A nanobody against the YhcG N-terminal domain-containing protein of Agathobacter

A tryptophan near the end of the target chain was the landmark of this site, with the nanobody's framework and all three of its binding loops gathered around it. The target was a YhcG N-terminal domain-containing protein from Agathobacter, possibly just one domain of it, and the binder was a 122-residue nanobody. Structures and outcomes alike were computed, with each effect inferred by comparing predicted interfaces, and nothing was measured.

Target sequence: MGYSVRNLKYIAKFAETYPDCEFVQQVVAQIPWGHNIVLMDKIANPEERKWYIEKSAQNGWSRNVLVHQIESGLYQRQVLHFWGISII

Starting nanobody: QVQLQESGGGSVQPGGSLTLSCAASGYTEGIVAMGWFRQAPGKENEGVAAIIRSDGLTTYADSVKGRFTISRDNAKDTVYLRMNSLKPEDTAIYYCASLRLRRYTSGLPDYWGQGTQVTVSS

Computed backbone of the complex, before any changes:
Amino acid sequence: MGYSVRNLKYIAKFAETYPDCEFVQQVVAQIPWGHNIVLMDKIANPEERKWYIEKSAQNGWSRNVLVHQIESGLYQRQVLHFWGISII
Amino acid sequence: QVQLQESGGGSVQPGGSLTLSCAASGYTEGIVAMGWFRQAPGKENEGVAAIIRSDGLTTYADSVKGRFTISRDNAKDTVYLRMNSLKPEDTAIYYCASLRLRRYTSGLPDYWGQGTQVTVSS
Repeated sequence: MGYSVRNLKYIAKFAETYPDCEFVQQVVAQIPWGHNIVLMDKIANPEERKWYIEKSAQNGWSRNVLVHQIESGLYQRQVLHFWGISII
Repeated sequence: QVQLQESGGGSVQPGGSLTLSCAASGYTEGIVAMGWFRQAPGKENEGVAAIIRSDGLTTYADSVKGRFTISRDNAKDTVYLRMNSLKPEDTAIYYCASLRLRRYTSGLPDYWGQGTQVTVSS
């Protein structure tokens, strides 16, 4: 199968986003390519991406579930929960 | 190895204003949020306000909403708590706290400052 222009753009973006091979093997490789595309598209912050990678792997999320959790602000709610303040 | 240094505490009359600041130093790369707790004499520690590093989203305790504002300096690991319309009930030691996400958690932020006293009395 040949590579699309869009897929080649994501391959280049991936190399720029994750220059550390050890981080790729230990963290990024835990989830499918399609999930990594979603994370690179929707999330600029590396700690937030790492968090979603780990949560997605732990819970076996489909790509659509991952998108839903990102759009509902799951990360933000979990982070701010540490202050014991309701986030509705 | 994160150090948090609070400043800006003091005494003020009811209705007054104070601004607290908290500078983080050391290994700050992994901090995802910073914010404030307070503890009044004989009471439990309570969350006051927090701000997320990634997008600046904030939260506030109901008791301070509309009176306190948390903000950050994008170029520095420093957060501020502007406290307006202060009441005697706001008297407490205010602690800065910072969070790094972990696979397991104690339910509280990882690093804490030494605290700064805020006293509101006539």

Numbering runs sequentially along each chain, without an antibody scheme. The tryptophan, target W83, lay against binder A33, F37, A50, L99 and P109. Beside it, target V79, L80 and F82 formed a hydrophobic helical surface, covered by binder residues including I52 and L57 in CDR2 and L99 in CDR3. Binder S54 and D55 hydrogen-bonded to target E48 and Q76, respectively. Each mutant was made from the best design so far, called the reference, and compared with it.

Introducing A97G/L101D gave much looser predicted binding, and no reliable pose emerged. In CDR3, A97 had only grazed target W83, but L101 had rested on target W51, Y75 and V79. Burying a carboxylate among those side chains would probably be costly, although the glycine may have contributed.

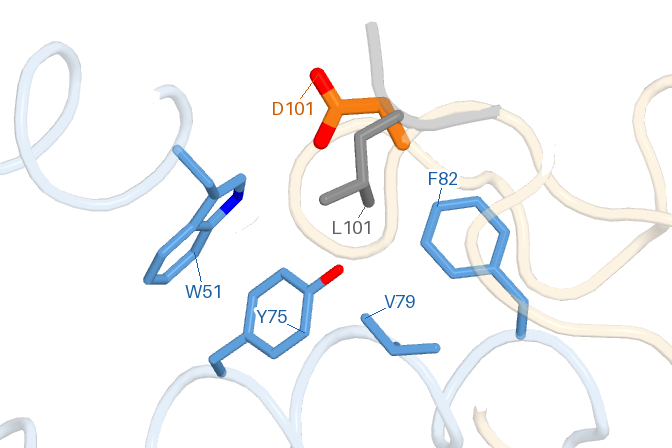
L101D laid onto the reference pose near target W51, Y75, V79 and F82, with the old side chain gray, the new one orange and target residues blue. The close-ups each come from a single predicted structure, whose polar contacts are dashed; the text follows the consensus of the predictions, so the two can differ.

Following G107D/P109Y, the target was predicted to be bound about as well as by the reference. D107 made no stable contact, and Y109 only brushed target F82, where the proline had covered F82 and W83. New contacts may have compensated: binder V32 met target Y75, A97 met W83 and Y104 met V27. The starting design remained the reference.

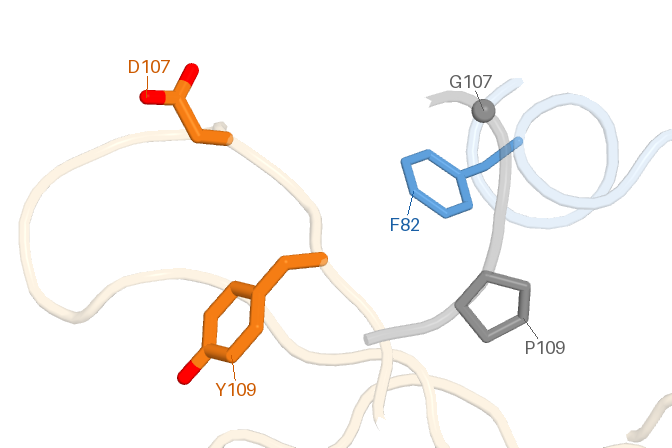
P109Y and G107D with target F82, the old binder laid onto the new pose.

With I31L/R102G/P109Y applied, predicted binding went up. Position 31 in CDR1 had no lasting contact before or after, and Y109 gave up the proline's hold on target F82 and W83. However, the backbone of G102 hydrogen-bonded to target K50, while binder Y104 reached target V27 and S106 reached W51. This suggested that CDR3 had settled differently, though the contacts did not reveal which mutation was responsible. All three were carried into the new reference.

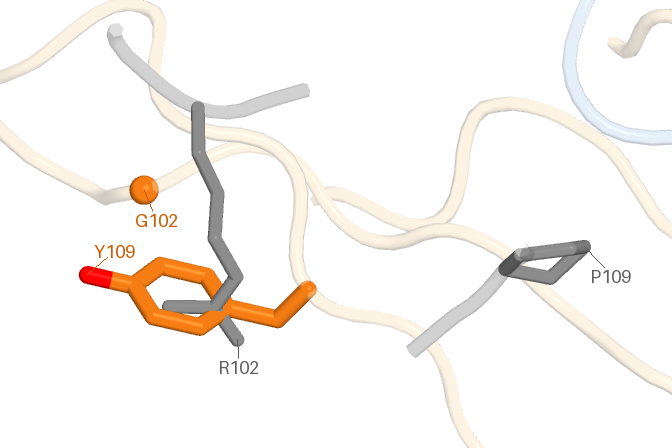
R102G and P109Y, the old binder laid onto the new pose, with no target residue near enough to draw.

The next change was A97G/L99V, and the outcome was a decline in predicted binding. Position 97 stayed peripheral. L99 had spanned target V79, F82 and W83, whereas valine kept only the aromatic residues, perhaps because it is shorter. Binder L108 picked up target V79, but I52 lost it.

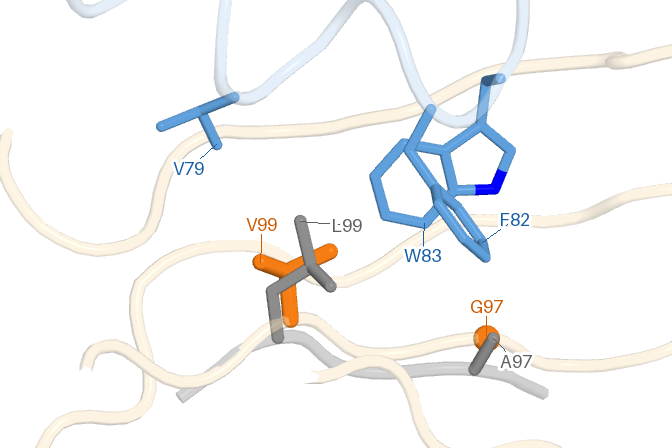
L99V and A97G with target V79, F82 and W83.

When G30A/V32I/I52N was applied, the modelled interaction weakened sharply. The CDR1 mutations left their contacts much as they were, around target E47 and V79. In CDR2, I52 had touched target Q76, V79 and L80, but asparagine retained only L80, and binder D55 lost its hydrogen bond to Q76. A polar amide seemed a poor cover for this largely hydrophobic patch, and a new hydrogen bond from binder Y104 to target E22 did not make up the difference.

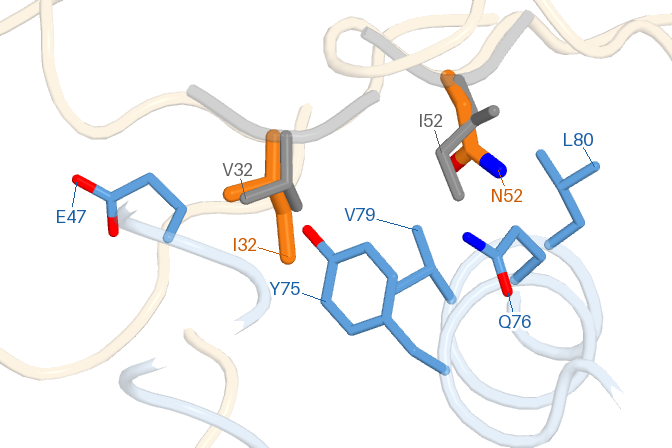
I52N and V32I with target E47, Y75, Q76, V79 and L80.

Introducing D55G/L99I loosened predicted binding. Glycine removed the CDR2 carboxylate that had hydrogen-bonded to target Q76, and binder R103 lost its backbone bond to target K50. Isoleucine kept leucine's partners, target V79, F82 and W83, so the missing polar contacts were the more visible explanation, though a poorer fit at 99 was also possible.

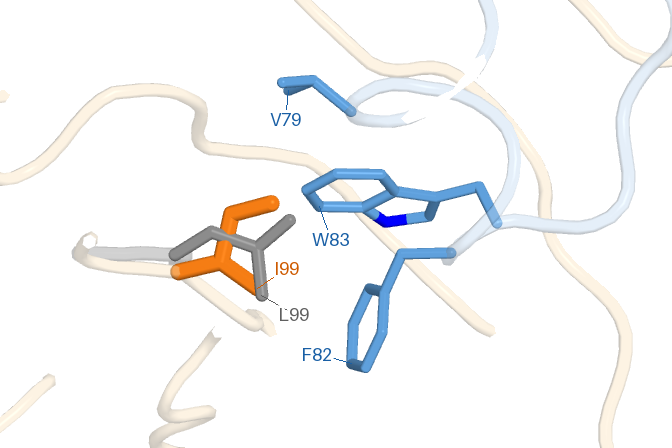
L99I with target V79, F82 and W83.

After D55Q/L99T/Y104K, the target was expected to be bound far less well than by the reference, and the complex could not be placed with confidence. The mutations altered the binder's partner for target Q76, put a small polar residue against target V79, F82 and W83, and removed the ring that had lain across target E22, F23, Q26 and V27. Any of these could have mattered.

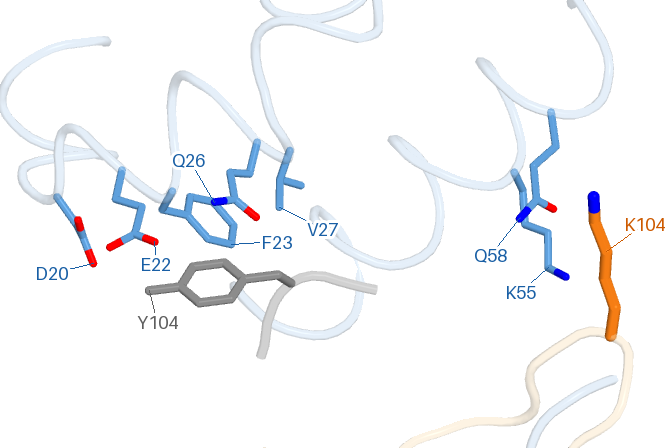
Y104K laid onto the reference pose, with target residues including E22, F23, Q26 and V27.

With I52V/L57I/S106G, computed binding fell steeply. V52 kept target L80 but lost Q76 and V79, while I57 kept Q76 but lost L80. In CDR3, S106 had rested on target W51 and E54 and hydrogen-bonded to E54 through side chain and backbone; glycine preserved only the backbone bond. Binder F37 and W112 also left target F82. Even conservative hydrophobic swaps thus came with thinner packing, despite gains such as a bond from binder S54 to target E48.

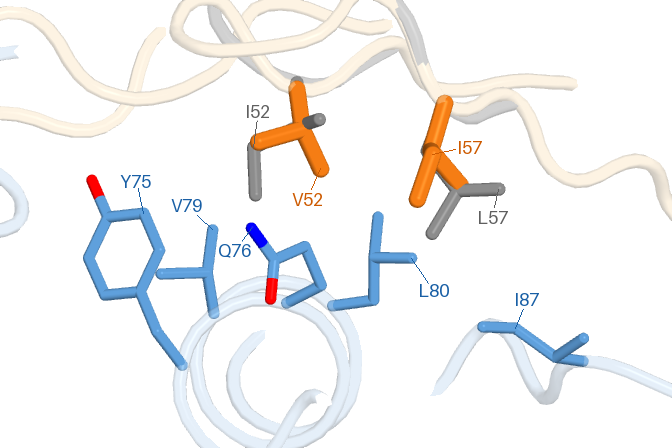
I52V and L57I with target Y75, Q76, V79, L80 and I87.

Another mutant carried A97L/S106L, and the result was a large predicted decline. L97 made fuller contact with target W83 than alanine had, and L106 still lay against target W51 and E54, but without the serine's hydrogen bonds. Binder F37 and W112 again lost target F82, so the added bulk may have displaced neighboring contacts.

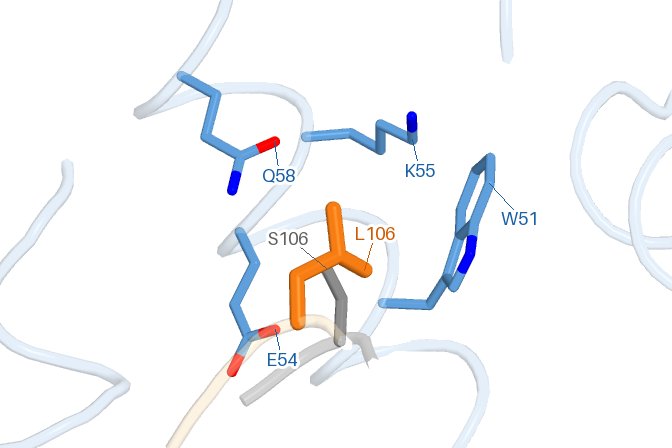
S106L with target W51, E54, K55 and Q58.

When L99F/S106N was applied, predicted binding weakened greatly, leaving no dependable pose. Both side chains had grown, one against target V79, F82 and W83 and the other against target W51 and E54. Crowding was a plausible cause, but there were no trustworthy new contacts to check.

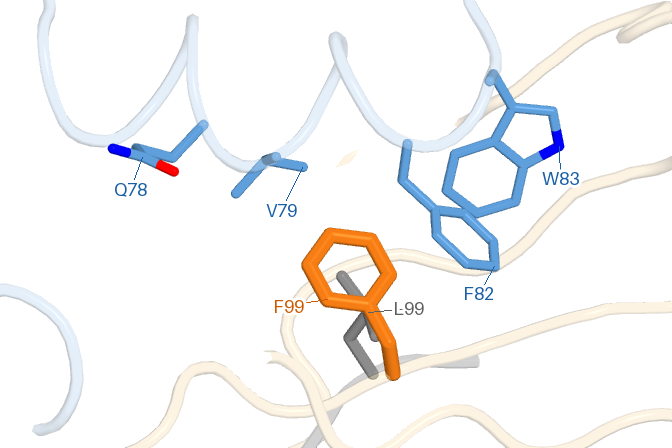
L99F with target Q78, V79, F82 and W83.

Introducing G102R/G107D tightened predicted binding. The restored arginine kept the backbone hydrogen bond to target K50, so that bond did not require glycine, and position 107 still had no steady partner. The differences lay elsewhere: binder S54 bonded to target E48, D55 settled against Q76 and A97 against W83, while binder V32, F37 and L57 lost target E47, F82 and L80, respectively. This exchange did not clearly explain the gain. The mutant became the reference.

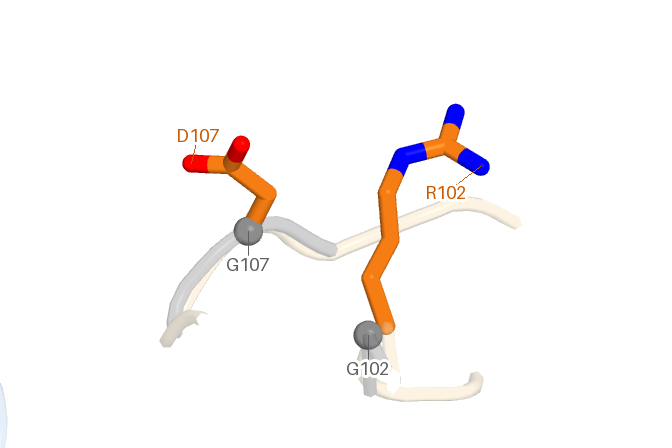
G102R and G107D, with no target residue near enough to draw.

Following G35E/S98D/Y109S, the target was predicted to be held much more weakly than by the reference, with no credible pose. G35 and S98 had skirted target W83, and Y109 had grazed F82. Placing acidic groups beside the tryptophan could have disturbed either the hydrophobic interface or the nanobody's own packing.

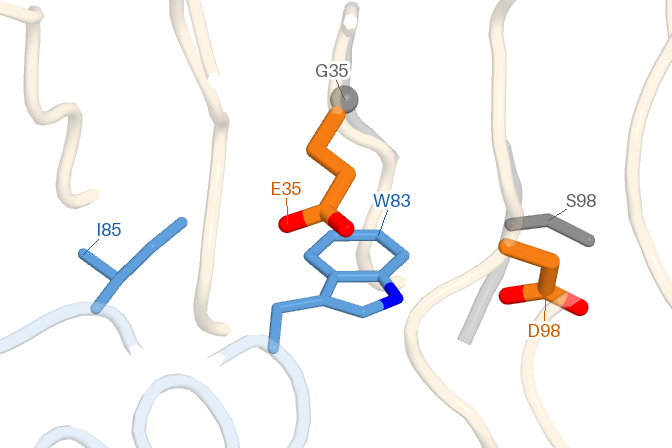
G35E and S98D laid onto the reference pose, with target W83 and I85.

With S54G/D55A/L99I applied, predicted binding dropped a long way. CDR2 lost its hydrogen bonds to target E48 and Q76, with G54 merely brushing target N45 and A55 out of stable contact. I99 again retained leucine's partners. Binder R102 and R103 lost their backbone bonds to target K50, and although S106 gained a bond to target K55, the net loss of polar anchoring probably counted for more.

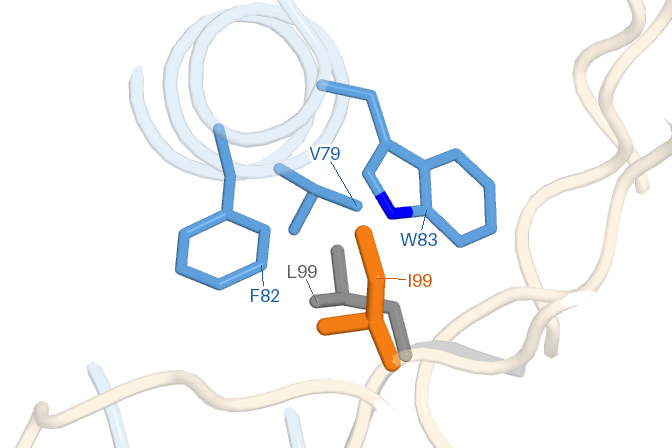
L99I in this mutant, with target V79, F82 and W83.

The binder was next given Y109F/D110I, and the computed outcome was a steep decline. Position 109 lost only a glancing contact with target F82. D110, however, had lain against target F82 and W83 and hydrogen-bonded to W83, whereas isoleucine kept only F82. Binder A97 also lost W83, and a new backbone bond to it from binder W36 did not compensate. Even this aromatic patch appeared to benefit from a well-placed polar partner.

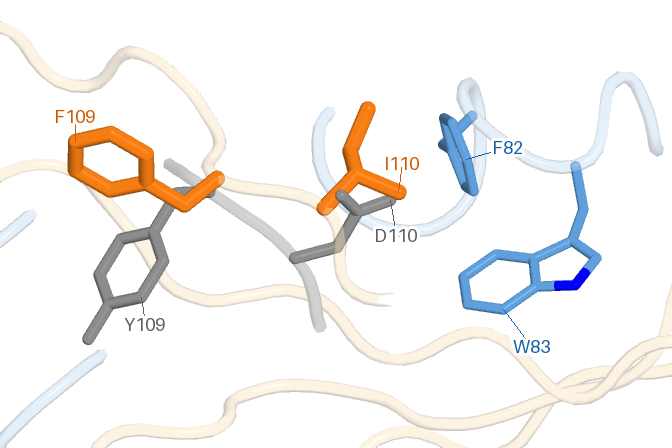
D110I and Y109F with target F82 and W83.

When R103E/Y104H was applied, the modelled interaction became far weaker. R103 had formed a salt bridge with target D20 and a backbone bond to target K50. Glutamate made neither, and would be expected to repel D20. Histidine only skimmed target Q26, K50 and E54, leaving the tyrosine's patch around F23 and V27, and binder R102 lost its bond to K50 too.

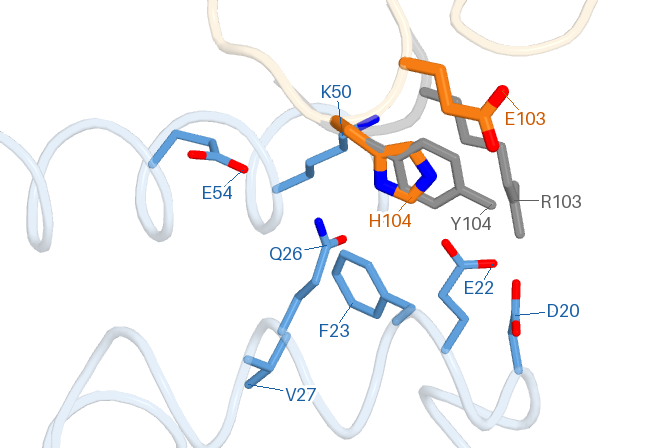
Y104H and R103E with target residues including D20, F23, V27 and K50.

Introducing G30N/L57I/R103W gave much looser predicted binding. Position 30 still only grazed target E47, and I57 lost the leucine's contact with target Q76. W103 found packing against target F23, V27 and K50, but gave up the salt bridge to D20 and the backbone bond to K50. Neighboring binder residues L101, R102 and Y104 also shed contacts, suggesting that a large ring was no substitute for the arginine's charge pairing.

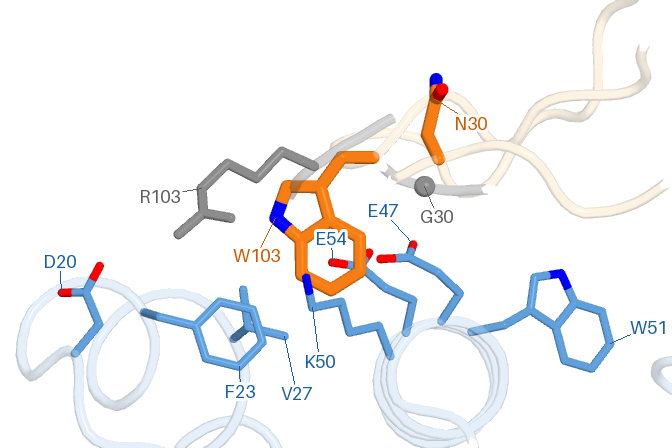
R103W and G30N with target residues including D20, F23, V27, E47 and K50.

After M34F/L101D/S106W, the target was expected to be bound far worse than by the reference, and no convincing pose was found. M34 had been marginal to target W83. L101 had sat against target E47, K50 and W51, so aspartate again replaced hydrophobic cover with charge, here beside a glutamate. Tryptophan at 106 may also have crowded target W51 and E54.

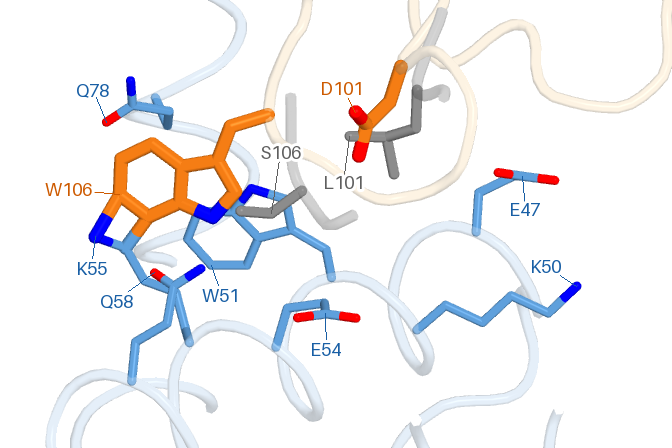
S106W and L101D laid onto the reference pose, with target residues including E47, K50, W51 and E54.

The best design overall was therefore the one produced by G102R/G107D, which differed from the start by I31L/G107D/P109Y. It was predicted to bind far better than the start, with moderate confidence in the interface. None of its new side chains made substantial target contact. Since G107D/P109Y alone had been about neutral, I31L evidently mattered in that background, presumably by influencing how the loops sat.

Final nanobody: QVQLQESGGGSVQPGGSLTLSCAASGYTEGLVAMGWFRQAPGKENEGVAAIIRSDGLTTYADSVKGRFTISRDNAKDTVYLRMNSLKPEDTAIYYCASLRLRRYTSDLYDYWGQGTQVTVSS

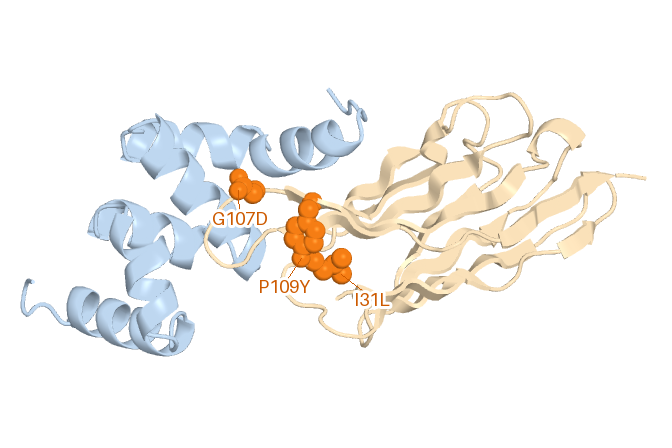
The final complex, with the target pale blue, the binder pale orange and the side chains that differ from the start as orange spheres.

Taken together, the predictions favored aliphatic cover for the target's helical surface: binder L99 against V79, F82 and W83, L101 against W51, and I52 and L57 around Q76 and L80. They favored polar anchors around it, with binder S54 bonding to target E48, D55 to Q76 and D110 to W83. In CDR3 they also favored a positive R103 facing target D20, an aromatic Y104 over target F23 and V27, a small S106 beside target W51 and E54, and the backbone at 102 and 103 within bonding reach of target K50. They disfavored acidic residues at binder 35, 98, 101 or 103, reshaping L99 or I52, enlarging or removing the side chain at 106, and stripping out the polar anchors. Because the mutations came in groups, these preferences remain inferences about individual positions.